# Fitting a helical minibinder against a β-sheet

A binder that lies across a β-sheet faces a mixed chemical problem: it has to cover aromatic and aliphatic side chains while leaving the polar groups among them either paired or in water. Here the sheet belongs to a mannose-6-phosphate isomerase type II C-terminal domain-containing protein from the Parcubacteria group, and the binder has 79 residues.

Target sequence: MISNSRRPASKSVRPWGEYYGWDQGSEWNLKTIYVKPNKRLSLQYHHHREEWWLLVEGDATATVHEGKEELTIPLRKGEVFRVGKKQVHRLSSKKGGVVVEVAYGTFREDDIVRLQDDHGRVPPKKPRRSAARQN

Starting binder: MAKLKDDERFLKLLAYAYYDTLQFRSEKKGKSPFPESAARTAVRLAKEADLLEDDPEYRAELKELAEKNGYDFDELMKQ

Folding the sequences together gives this model.
């Protein structure tokens, strides 16, 4: 159900911008992401979540891993970009951008693995390579 | 990847989230806070999710949002 006065259920402010959560079920989540010029989100992946991204305004670029390759793919307005389960991804913008995200899967804290973060906002976590190995 | 049924749920959720994004921007930034291409996308997403036929209240709200922001809904409906 949609209302002309609908307000987001949540707002999160970050050094790279901000995002708003609209609705969240047990297995899905809706967000609008505002990325400031020359900023990028964390490079991360999810074990049990897949995501659709749709550029609304401005520009945005998806960084994703395909096997061992890192690909940089500009989002096109009006076209859905899909992020798979366990796929490493990052959203960034040069001019600033507004991106809608629809996600399905698990929304537990231990489902997210953050690999890089320009602003150090992520609580300390084990290195991606292995928690059992220290070099 | 998503099954066909899951894709249909994604389409409706995407249409709703996109609408919410434009509506919220309209409230915060005043008149015409989004380009015509965004308004066309909102209508296209609603069509792809079958919301224009299945949810007459949503159709009316989308029309109101478009026209409030200076876009001709009937023109946007021409695809």
């Amino acid at each position: 159900m949609i209302s002309n006065s609908r307000r987001p259920a949540s707002k999160s402010v970050r050094p790279w911008g901000e995002y708003y959560g609209w609705d969240q079920g047990s297995e899905w989540n809706l967000k609008t992401i505002y990325v400031k010029p020359n900023k990028r989100l964390s490079l991360q992946y999810h074990h049990h979540r897949e995501e659709w991204w749709l550029l609304v305004e401005g520009d945005a670029t998806a960084t994703v891993h395909e096997g061992k390759e890192e690909l940089t793919i500009p989002l096109r307005k009006g076209e859905v970009f899909r992020v798979g389960k366990k796929q490493v991804h990052r959203l960034s913008s040069k001019k600033g951008g507004v991106v809608v995200e629809v996600a399905y899967g698990t929304f537990r804290e231990d489902d997210i693995v953050r690999l890089q973060d320009d602003h150090g906002r992520v609580p300390p976590k084990k290195p991606r390579r292995s928690a059992a190995r220290q070099n | 990847m998503a099954k066909l049924k899951d894709d249909e749920r994604f389409l409706k959720l995407l249409a709703y989230a996109y609408y919410d994004t434009l509506q919220f921007r309209s409230e915060k930034k005043g008149k015409s806070p989004f380009p015509e291409s965004a308004a066309r996308t909102a209508v296209r997403l609603a069509k792809e999710a079958d919301l224009l036929e299945d949810d007459p209240e949503y159709r009316a709200e989308l029309k109101e949002l478009a026209e409030k922001n200076g876009y001709d809904f009937d023109e946007l409906m021409k695809q």

At the outset, the binder's first helix runs from target Trp52 and Tyr104, past Leu30, Leu54 and Thr32, to Tyr20 and Trp22. Its second helix meets target Leu54 and Gly78.

Every structure and outcome here comes from a predictive model, and none was measured. In each step, a script makes one or more substitutions in the running best, and they are carried forward only if the variant improves on it.

## Step 1: Y19M and T41Y

Is the variant with Y19M and T41Y better, worse or tied? Far worse, by prediction.

Binder Tyr19, in helix 1, only grazes target Asn4, and binder Thr41, in helix 2, only grazes target Leu54 and Gly78. The variant cannot be placed reliably. A bulky ring at position 41 may crowd the interface, but the two effects cannot be separated.

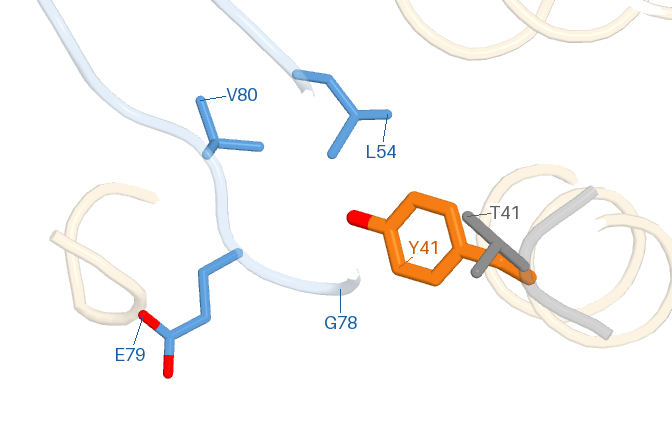
T41Y near target Leu54 and Gly78, with the old side chain gray, the new one orange and target residues blue. Each close-up shows one of several predicted models, with close polar atoms joined by dashes; the description keeps to bonds found in a majority of the models.

## Step 2: F10E and T21V

Does the variant with F10E and T21V bind more tightly than the running best? No, predicted binding is weaker.

In helix 1, Phe10 rests against target Trp52, Val102 and Tyr104, while binder Thr21 hydrogen-bonds to target Thr32. No dependable pose emerges after the change. Glutamate would bring charge into a greasy patch and valine lacks the bonding hydroxyl, so either could be responsible.

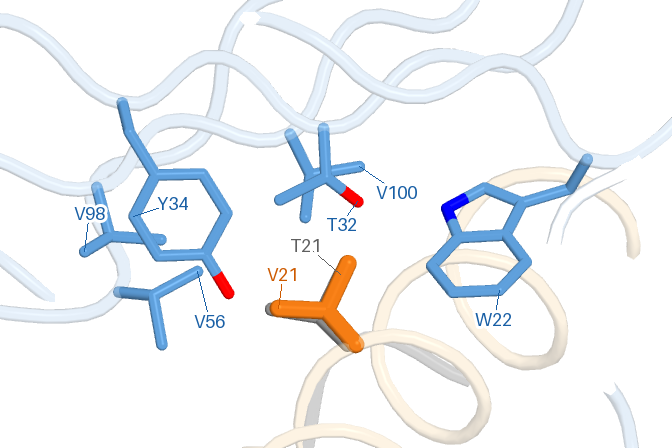
T21V near target Thr32 and Val100, with the variant laid onto the earlier pose.

## Step 3: T21V and F24Q

Is the binder weaker or stronger with T21V and F24Q? Much weaker, the model predicts.

Binder Phe24, late in helix 1, nestles among target Pro8, Tyr20 and Trp22. Glutamine replaces that ring with a flexible amide, while valine again cannot hydrogen-bond to target Thr32. Both losses plausibly matter, though the new placement is too uncertain to tell.

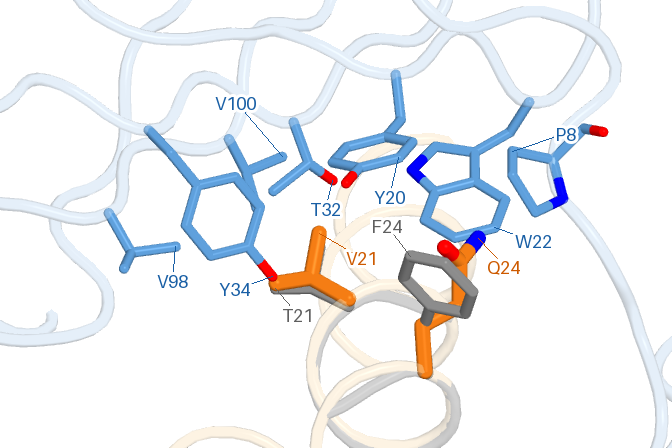
T21V and F24Q laid onto the earlier pose, near target Pro8, Tyr20, Trp22 and Thr32.

## Step 4: P35F

Will P35F let the binder engage the target more strongly? No, about as strongly in the model.

Binder Pro35, in a loop, brushes target Glu57, and its replacement finds no lasting partner. Elsewhere, binder Thr21, Arg25 and Phe34 gain packing against target Val100, Tyr34 and Glu57, respectively. These contacts bring no clear benefit, and the substitution is dropped.

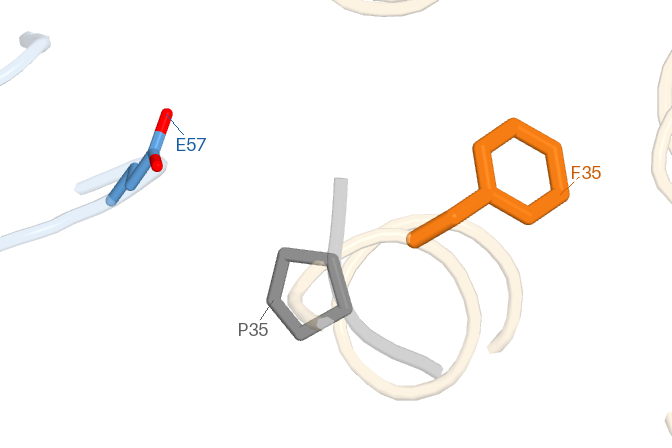
P35F shown with target Glu57.

## Step 5: D7V and Q23R

What is the verdict on D7V with Q23R? Unfavorable: predicted binding goes down.

In helix 1, Asp7 lightly touches target Trp52 and Arg82, and binder Gln23 skims target Ser5 and Arg6. The variant has no trustworthy pose. Electrostatics could explain the loss, since it removes a negative charge near one target arginine and adds a positive charge near another.

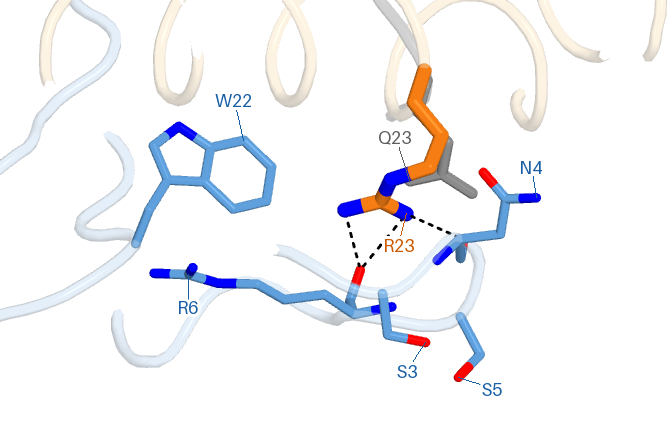
Q23R beside target Ser5, Arg6 and Trp22.

## Step 6: Q23K and R25L

Do Q23K and R25L rate as better, worse or a tie? Worse, as computed.

Binder Lys23, like the glutamine before it, hardly reaches target Arg6. Farther along helix 1, Arg25 forms a salt bridge with target Glu57, whereas Leu25 leans on target Tyr34. The new packing may not repay the lost charge pair, although the lysine could also contribute.

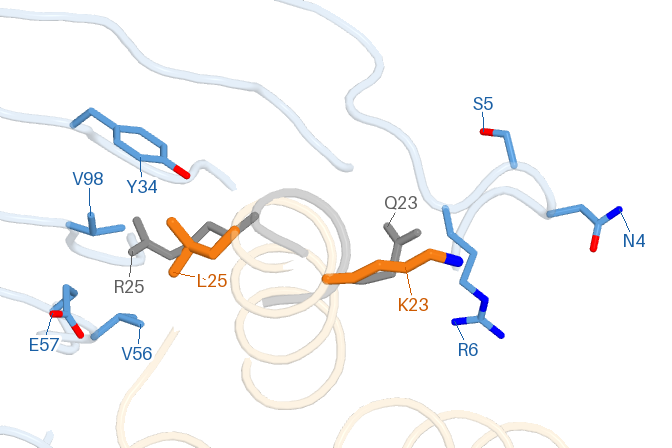
Q23K and R25L with target Arg6, Tyr34 and Glu57.

## Step 7: F10Y and T21I

Is binding tighter with F10Y and T21I? No, it is predicted to be far weaker.

Tyrosine adds a hydroxyl to the binder ring that meets target Trp52, Val102 and Tyr104. Isoleucine trades the hydroxyl that bonds to target Thr32 for hydrocarbon bulk. Polarity may be misplaced at both sites, but there is no reliable pose to confirm it.

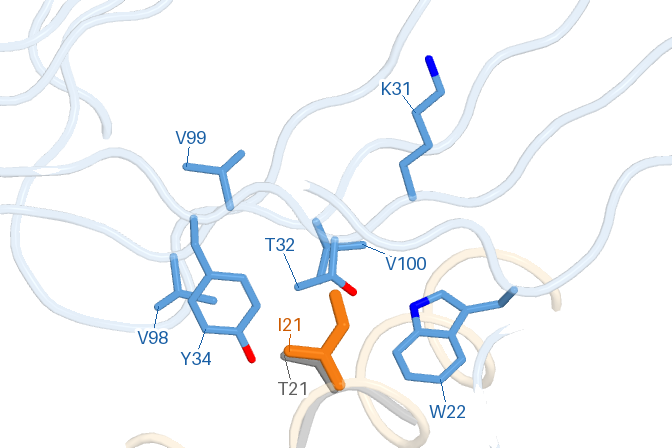
T21I laid onto the earlier pose, near target Thr32, Tyr34 and Val100.

## Step 8: L14Q and E61T

Weaker or stronger with L14Q and E61T? Weaker, by prediction.

Binder Leu14, in helix 1, lies against target Leu54 and Val102. Gln14 keeps the former, loses the latter and meets target Trp52, while binder Arg44 gains packing with target Gly78. Position 61, in helix 3, just skims target Asn4 either way, so an amide on a hydrophobic surface seems the likelier cause.

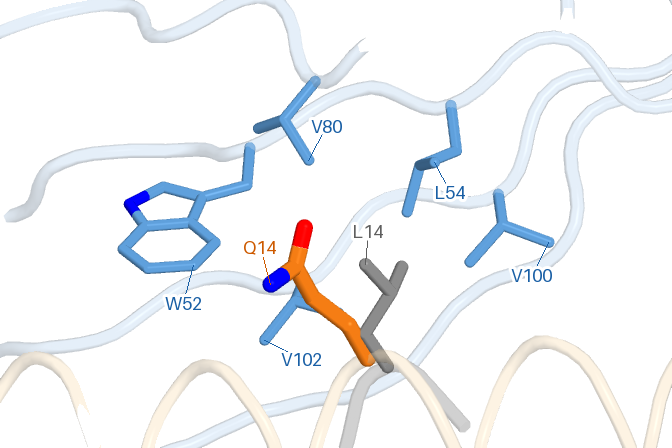
L14Q among target Trp52, Leu54 and Val102.

## Step 9: Y18I and F24Y

Will Y18I and F24Y make the binder engage more strongly? No, it is expected to engage less strongly.

Binder Tyr18, in helix 1, covers target Leu54 and Val56, and isoleucine has a shorter reach. Binder Tyr24 retains a ring but would need room for a hydroxyl near target Pro8, Tyr20 and Trp22. With the pose unresolved, neither substitution can be singled out.

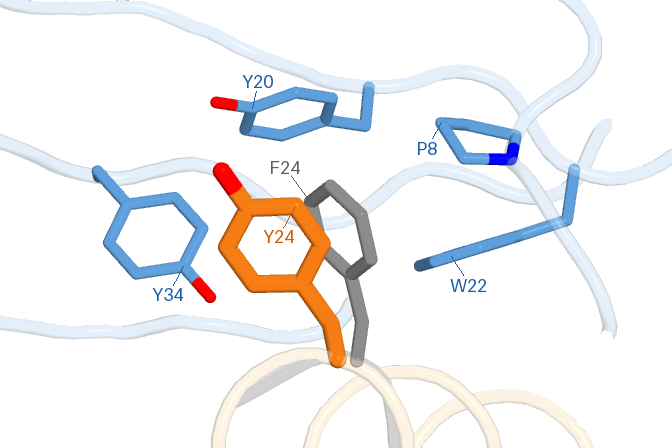
F24Y laid onto the earlier pose, beside target Pro8, Tyr20 and Trp22.

## Step 10: F24V and R44Q

What verdict do F24V and R44Q earn? Strongly unfavorable: computed binding falls sharply.

Valine is probably too small to span target Pro8, Tyr20 and Trp22 as binder Phe24 does. In helix 2, Arg44 hydrogen-bonds to the backbone of target Gly78, which the shorter glutamine may miss. The model offers no firm placement to test either idea.

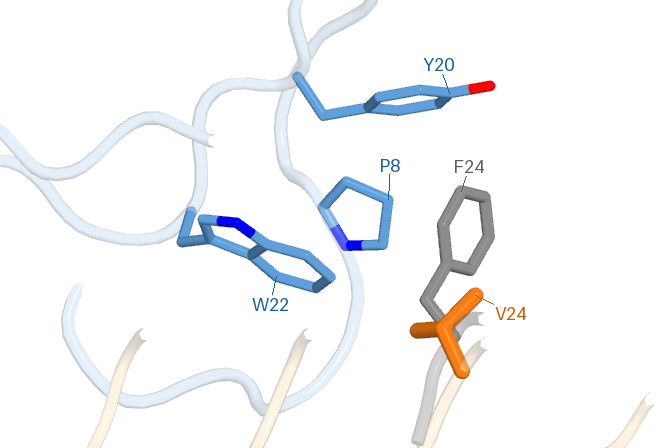
F24V facing target Pro8, Tyr20 and Trp22.

## Step 11: L14Y and K28A

Better, worse or tied with L14Y and K28A? Far worse in the model.

Binder Lys28, at the end of helix 1, makes only glancing contact with target Tyr20, whereas binder Leu14 sits on target Leu54 and Val102. An oversized ring there might hold the helix off the sheet, although no dependable pose shows this.

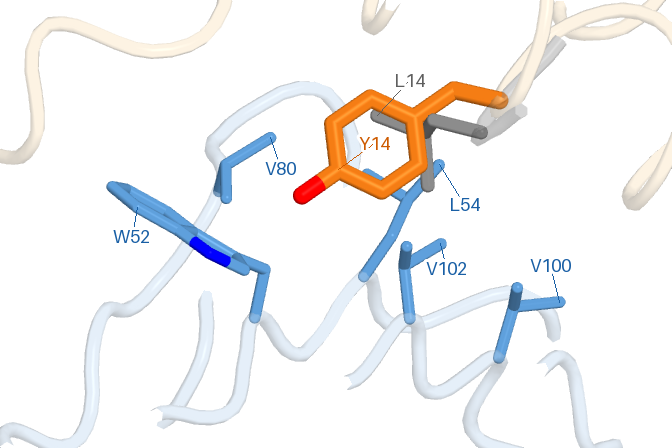
L14Y among target Trp52, Leu54, Val100 and Val102.

## Step 12: T21S

Does the T21S variant bind more tightly than the running best? No, predicted binding is much weaker.

Binder Thr21 both hydrogen-bonds to target Thr32 and packs against it. Serine keeps the hydroxyl and lacks only a methyl group, yet the model can no longer place the binder with confidence. This suggests that the site needs threonine's branched shape, perhaps to fill space and orient the hydroxyl.

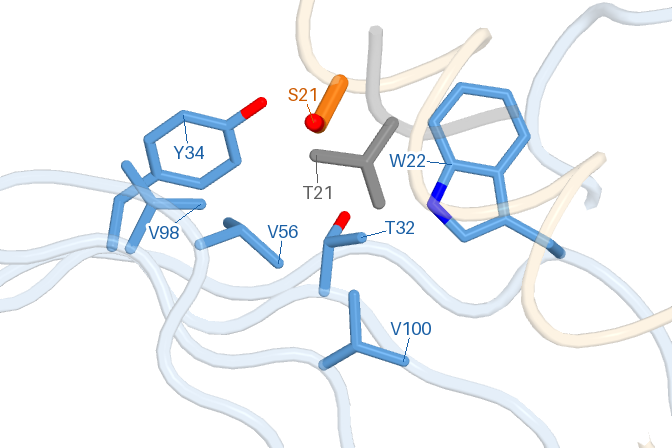
T21S near target Thr32, Val56 and Val100.

## Step 13: F10L and A17E

Is the binder weaker or stronger with F10L and A17E? Neither, by prediction.

Binder Leu10 keeps the contacts with target Trp52 and Tyr104 but loses Val102. In mid-helix 1, Ala17 meets target Leu30; Glu17 also reaches target Trp22 and Val100 and hydrogen-bonds to the backbone of Lys31. Binder Thr21 picks up target Val100. Gain and loss may cancel, or both may be minor. The starting design remains the running best.

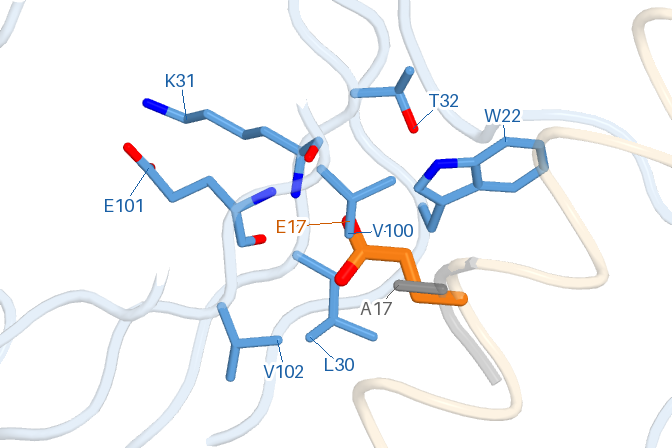
A17E with target Trp22, Leu30, Lys31 and Val100.

## Step 14: L11K

Will L11K let the binder engage the target more strongly? Yes, more strongly in the model.

Leu11, in helix 1, rests on target Trp52, and so does Lys11, so the contacts do not explain the gain. Lysine may suit the spot because it can lay its carbon chain along the ring while keeping its charge in water. L11K is carried forward.

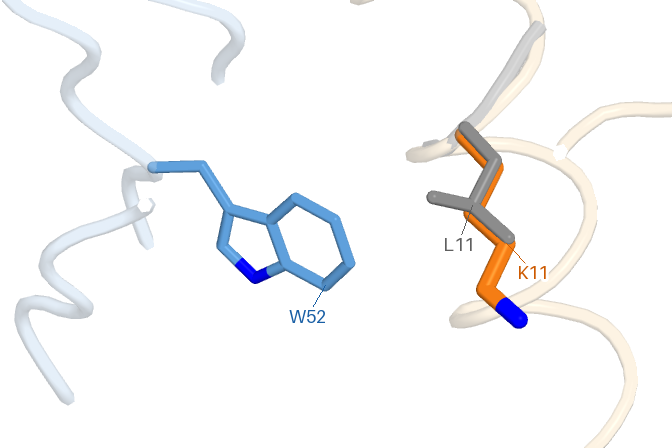
L11K against target Trp52.

## Step 15: R9K and Y19L

What is the verdict on R9K with Y19L? Favorable: predicted binding goes up.

In the running best, Arg9 of helix 1 packs against target Tyr104 and hydrogen-bonds to it, and Lys9 does the same. Binder Tyr19 now grazes target Arg6, while Leu19 has no stable contact. Binder Thr21 gains packing with target Val100, and binder Leu45 loses packing with target Leu54. A subtle repositioning is possible, but no clear cause emerges. Both substitutions join the running best.

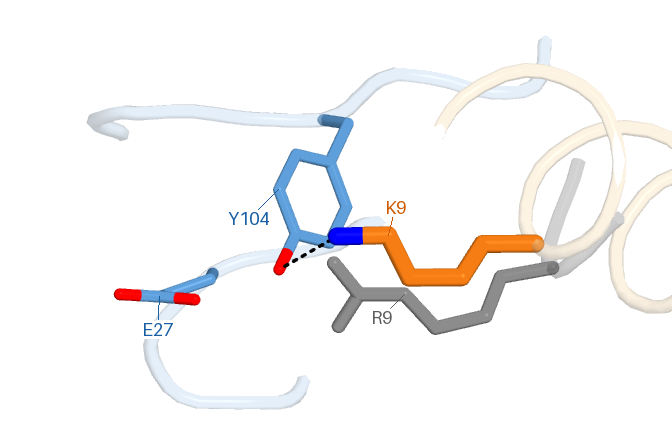
R9K with target Glu27 and Tyr104.

## Step 16: T21N and Q23K

Is the variant with T21N and Q23K better, worse or tied? Far worse, as computed.

Binder Thr21 here bonds to target Thr32 and also fits against Val56 and Val100, a setting that probably suits asparagine's larger, more polar group poorly. Binder Gln23 skims target Asn4 and Arg6, where lysine could add repulsion. The variant's pose is uncertain, and neither substitution is kept.

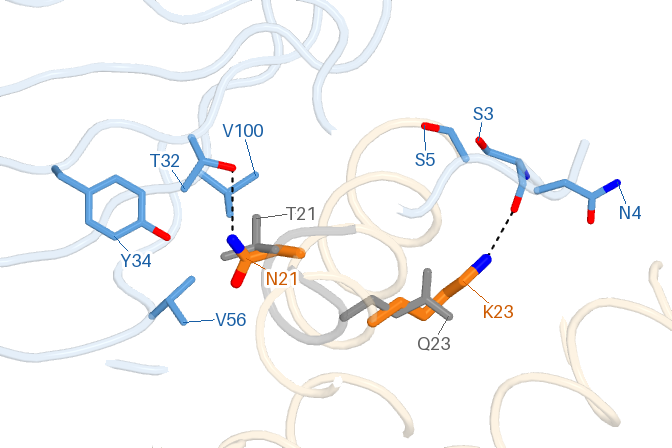
T21N and Q23K near target Asn4, Thr32, Val56 and Val100.

## Step 17: K9I and L45I

Do K9I and L45I tighten binding? No, predicted binding is essentially unchanged.

Binder Ile9 still lies against target Tyr104 but gives up the hydrogen bond. In helix 2, leucine and isoleucine at position 45 both just brush target Leu54. A hydrogen bond from binder Glu64 to target Asn4 also disappears, so neither bond appears essential. The running best stands.

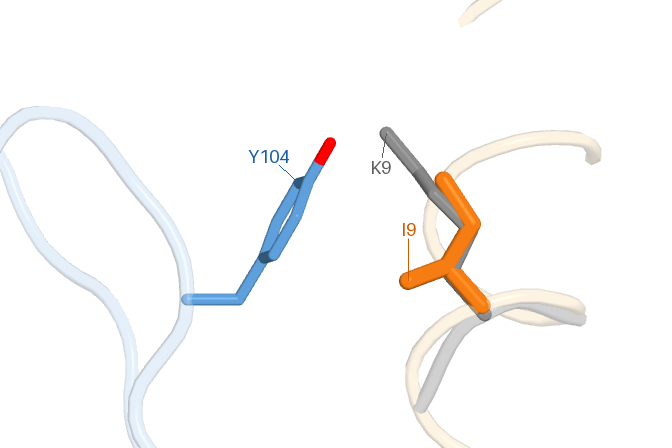
K9I beside target Tyr104.

## Step 18: K29Q and A38H

Weaker or stronger with K29Q and A38H? Stronger, the model predicts.

Neither binder Lys29, in a loop, nor Ala38, in helix 2, has a steady partner on the target. Gln29 packs against target Tyr34 and hydrogen-bonds to it, while His38 bonds to the backbone of target Val56. Binder Arg25 also gains a bond to target Tyr34, and binder Gln23 and Leu45 settle against target Arg6 and Leu54, respectively. The new polar contacts plausibly extend the interface, though each substitution's share is unknown. Both are carried forward.

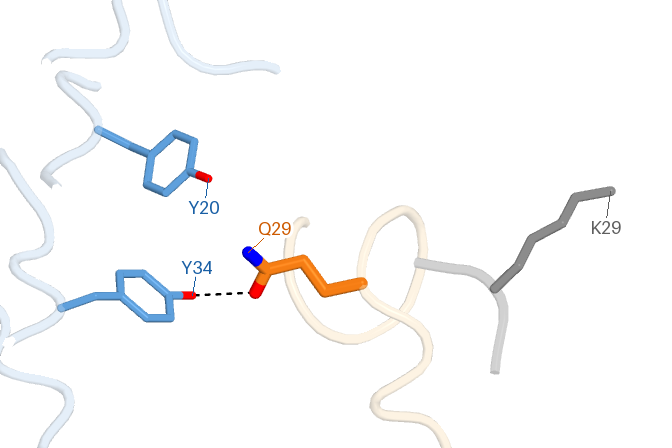
K29Q near target Tyr20 and Tyr34, with the old binder laid onto the new pose.

## Step 19: F24I

Will F24I make the binder engage more strongly? No, far less strongly by prediction.

Binder Ile24 meets target Pro8, Tyr20 and Trp22, just as Phe24 does. Elsewhere, binder Thr21 and His38 gain packing with target Val56, but binder Phe10 and Leu14 lose packing with target Glu51 and Val100, respectively, and binder Arg25 loses its bond to target Tyr34. A branched side chain probably matches the aromatic cluster less well than a flat ring and may shift the helix. Phe24 stays.

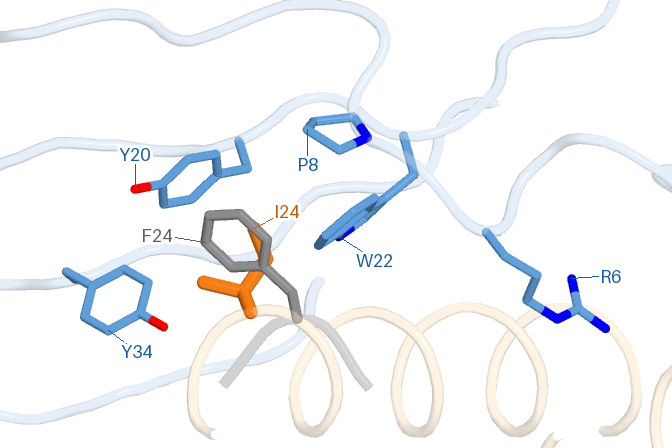
F24I among target Pro8, Tyr20 and Trp22.

## The best design

The overall best carries R9K, L11K, Y19L, K29Q and A38H. It is predicted to be far better than the start, and its interface is modelled with confidence.

Final binder: MAKLKDDEKFKKLLAYAYLDTLQFRSEKQGKSPFPESHARTAVRLAKEADLLEDDPEYRAELKELAEKNGYDFDELMKQ

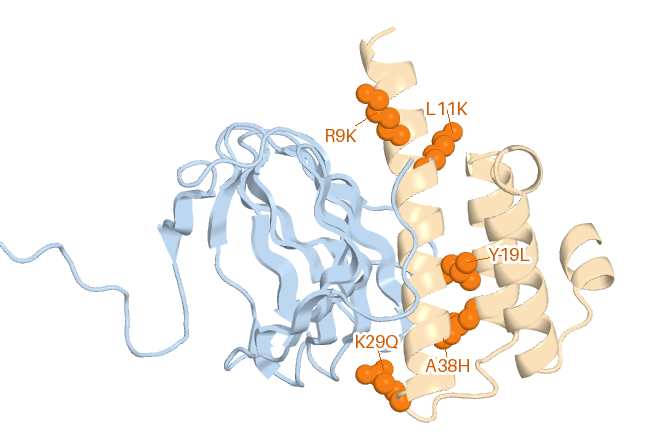
The final complex, with the target pale blue, the binder pale orange and side chains that differ from the start as orange spheres.

## What this target wants

The predictions favor a helix with threonine at binder position 21, against target Thr32, and phenylalanine at 24, against target Pro8, Tyr20 and Trp22. Every variant that alters either fares worse, and T21S and F24I each do great predicted harm alone.

Paired substitutions suggest, less firmly, keeping binder Leu14 and Tyr18 over the patch around target Leu54, binder Arg25 opposite target Glu57, and a hydrophobic residue at position 10 by target Trp52 and Tyr104.

Around this core, the model prefers lysine to leucine at binder position 11. It also favors Lys9 together with Leu19, and the hydrogen-bonding Gln29 together with His38, which reach target Tyr34 and the backbone of Val56.

The predictions argue against a polar or bulky residue at binder position 14 and, tentatively, against positive charge at 23 near target Arg6. Most clearly, they argue against treating similar side chains as interchangeable at positions 21 and 24, where shape appears to matter as well as chemical class.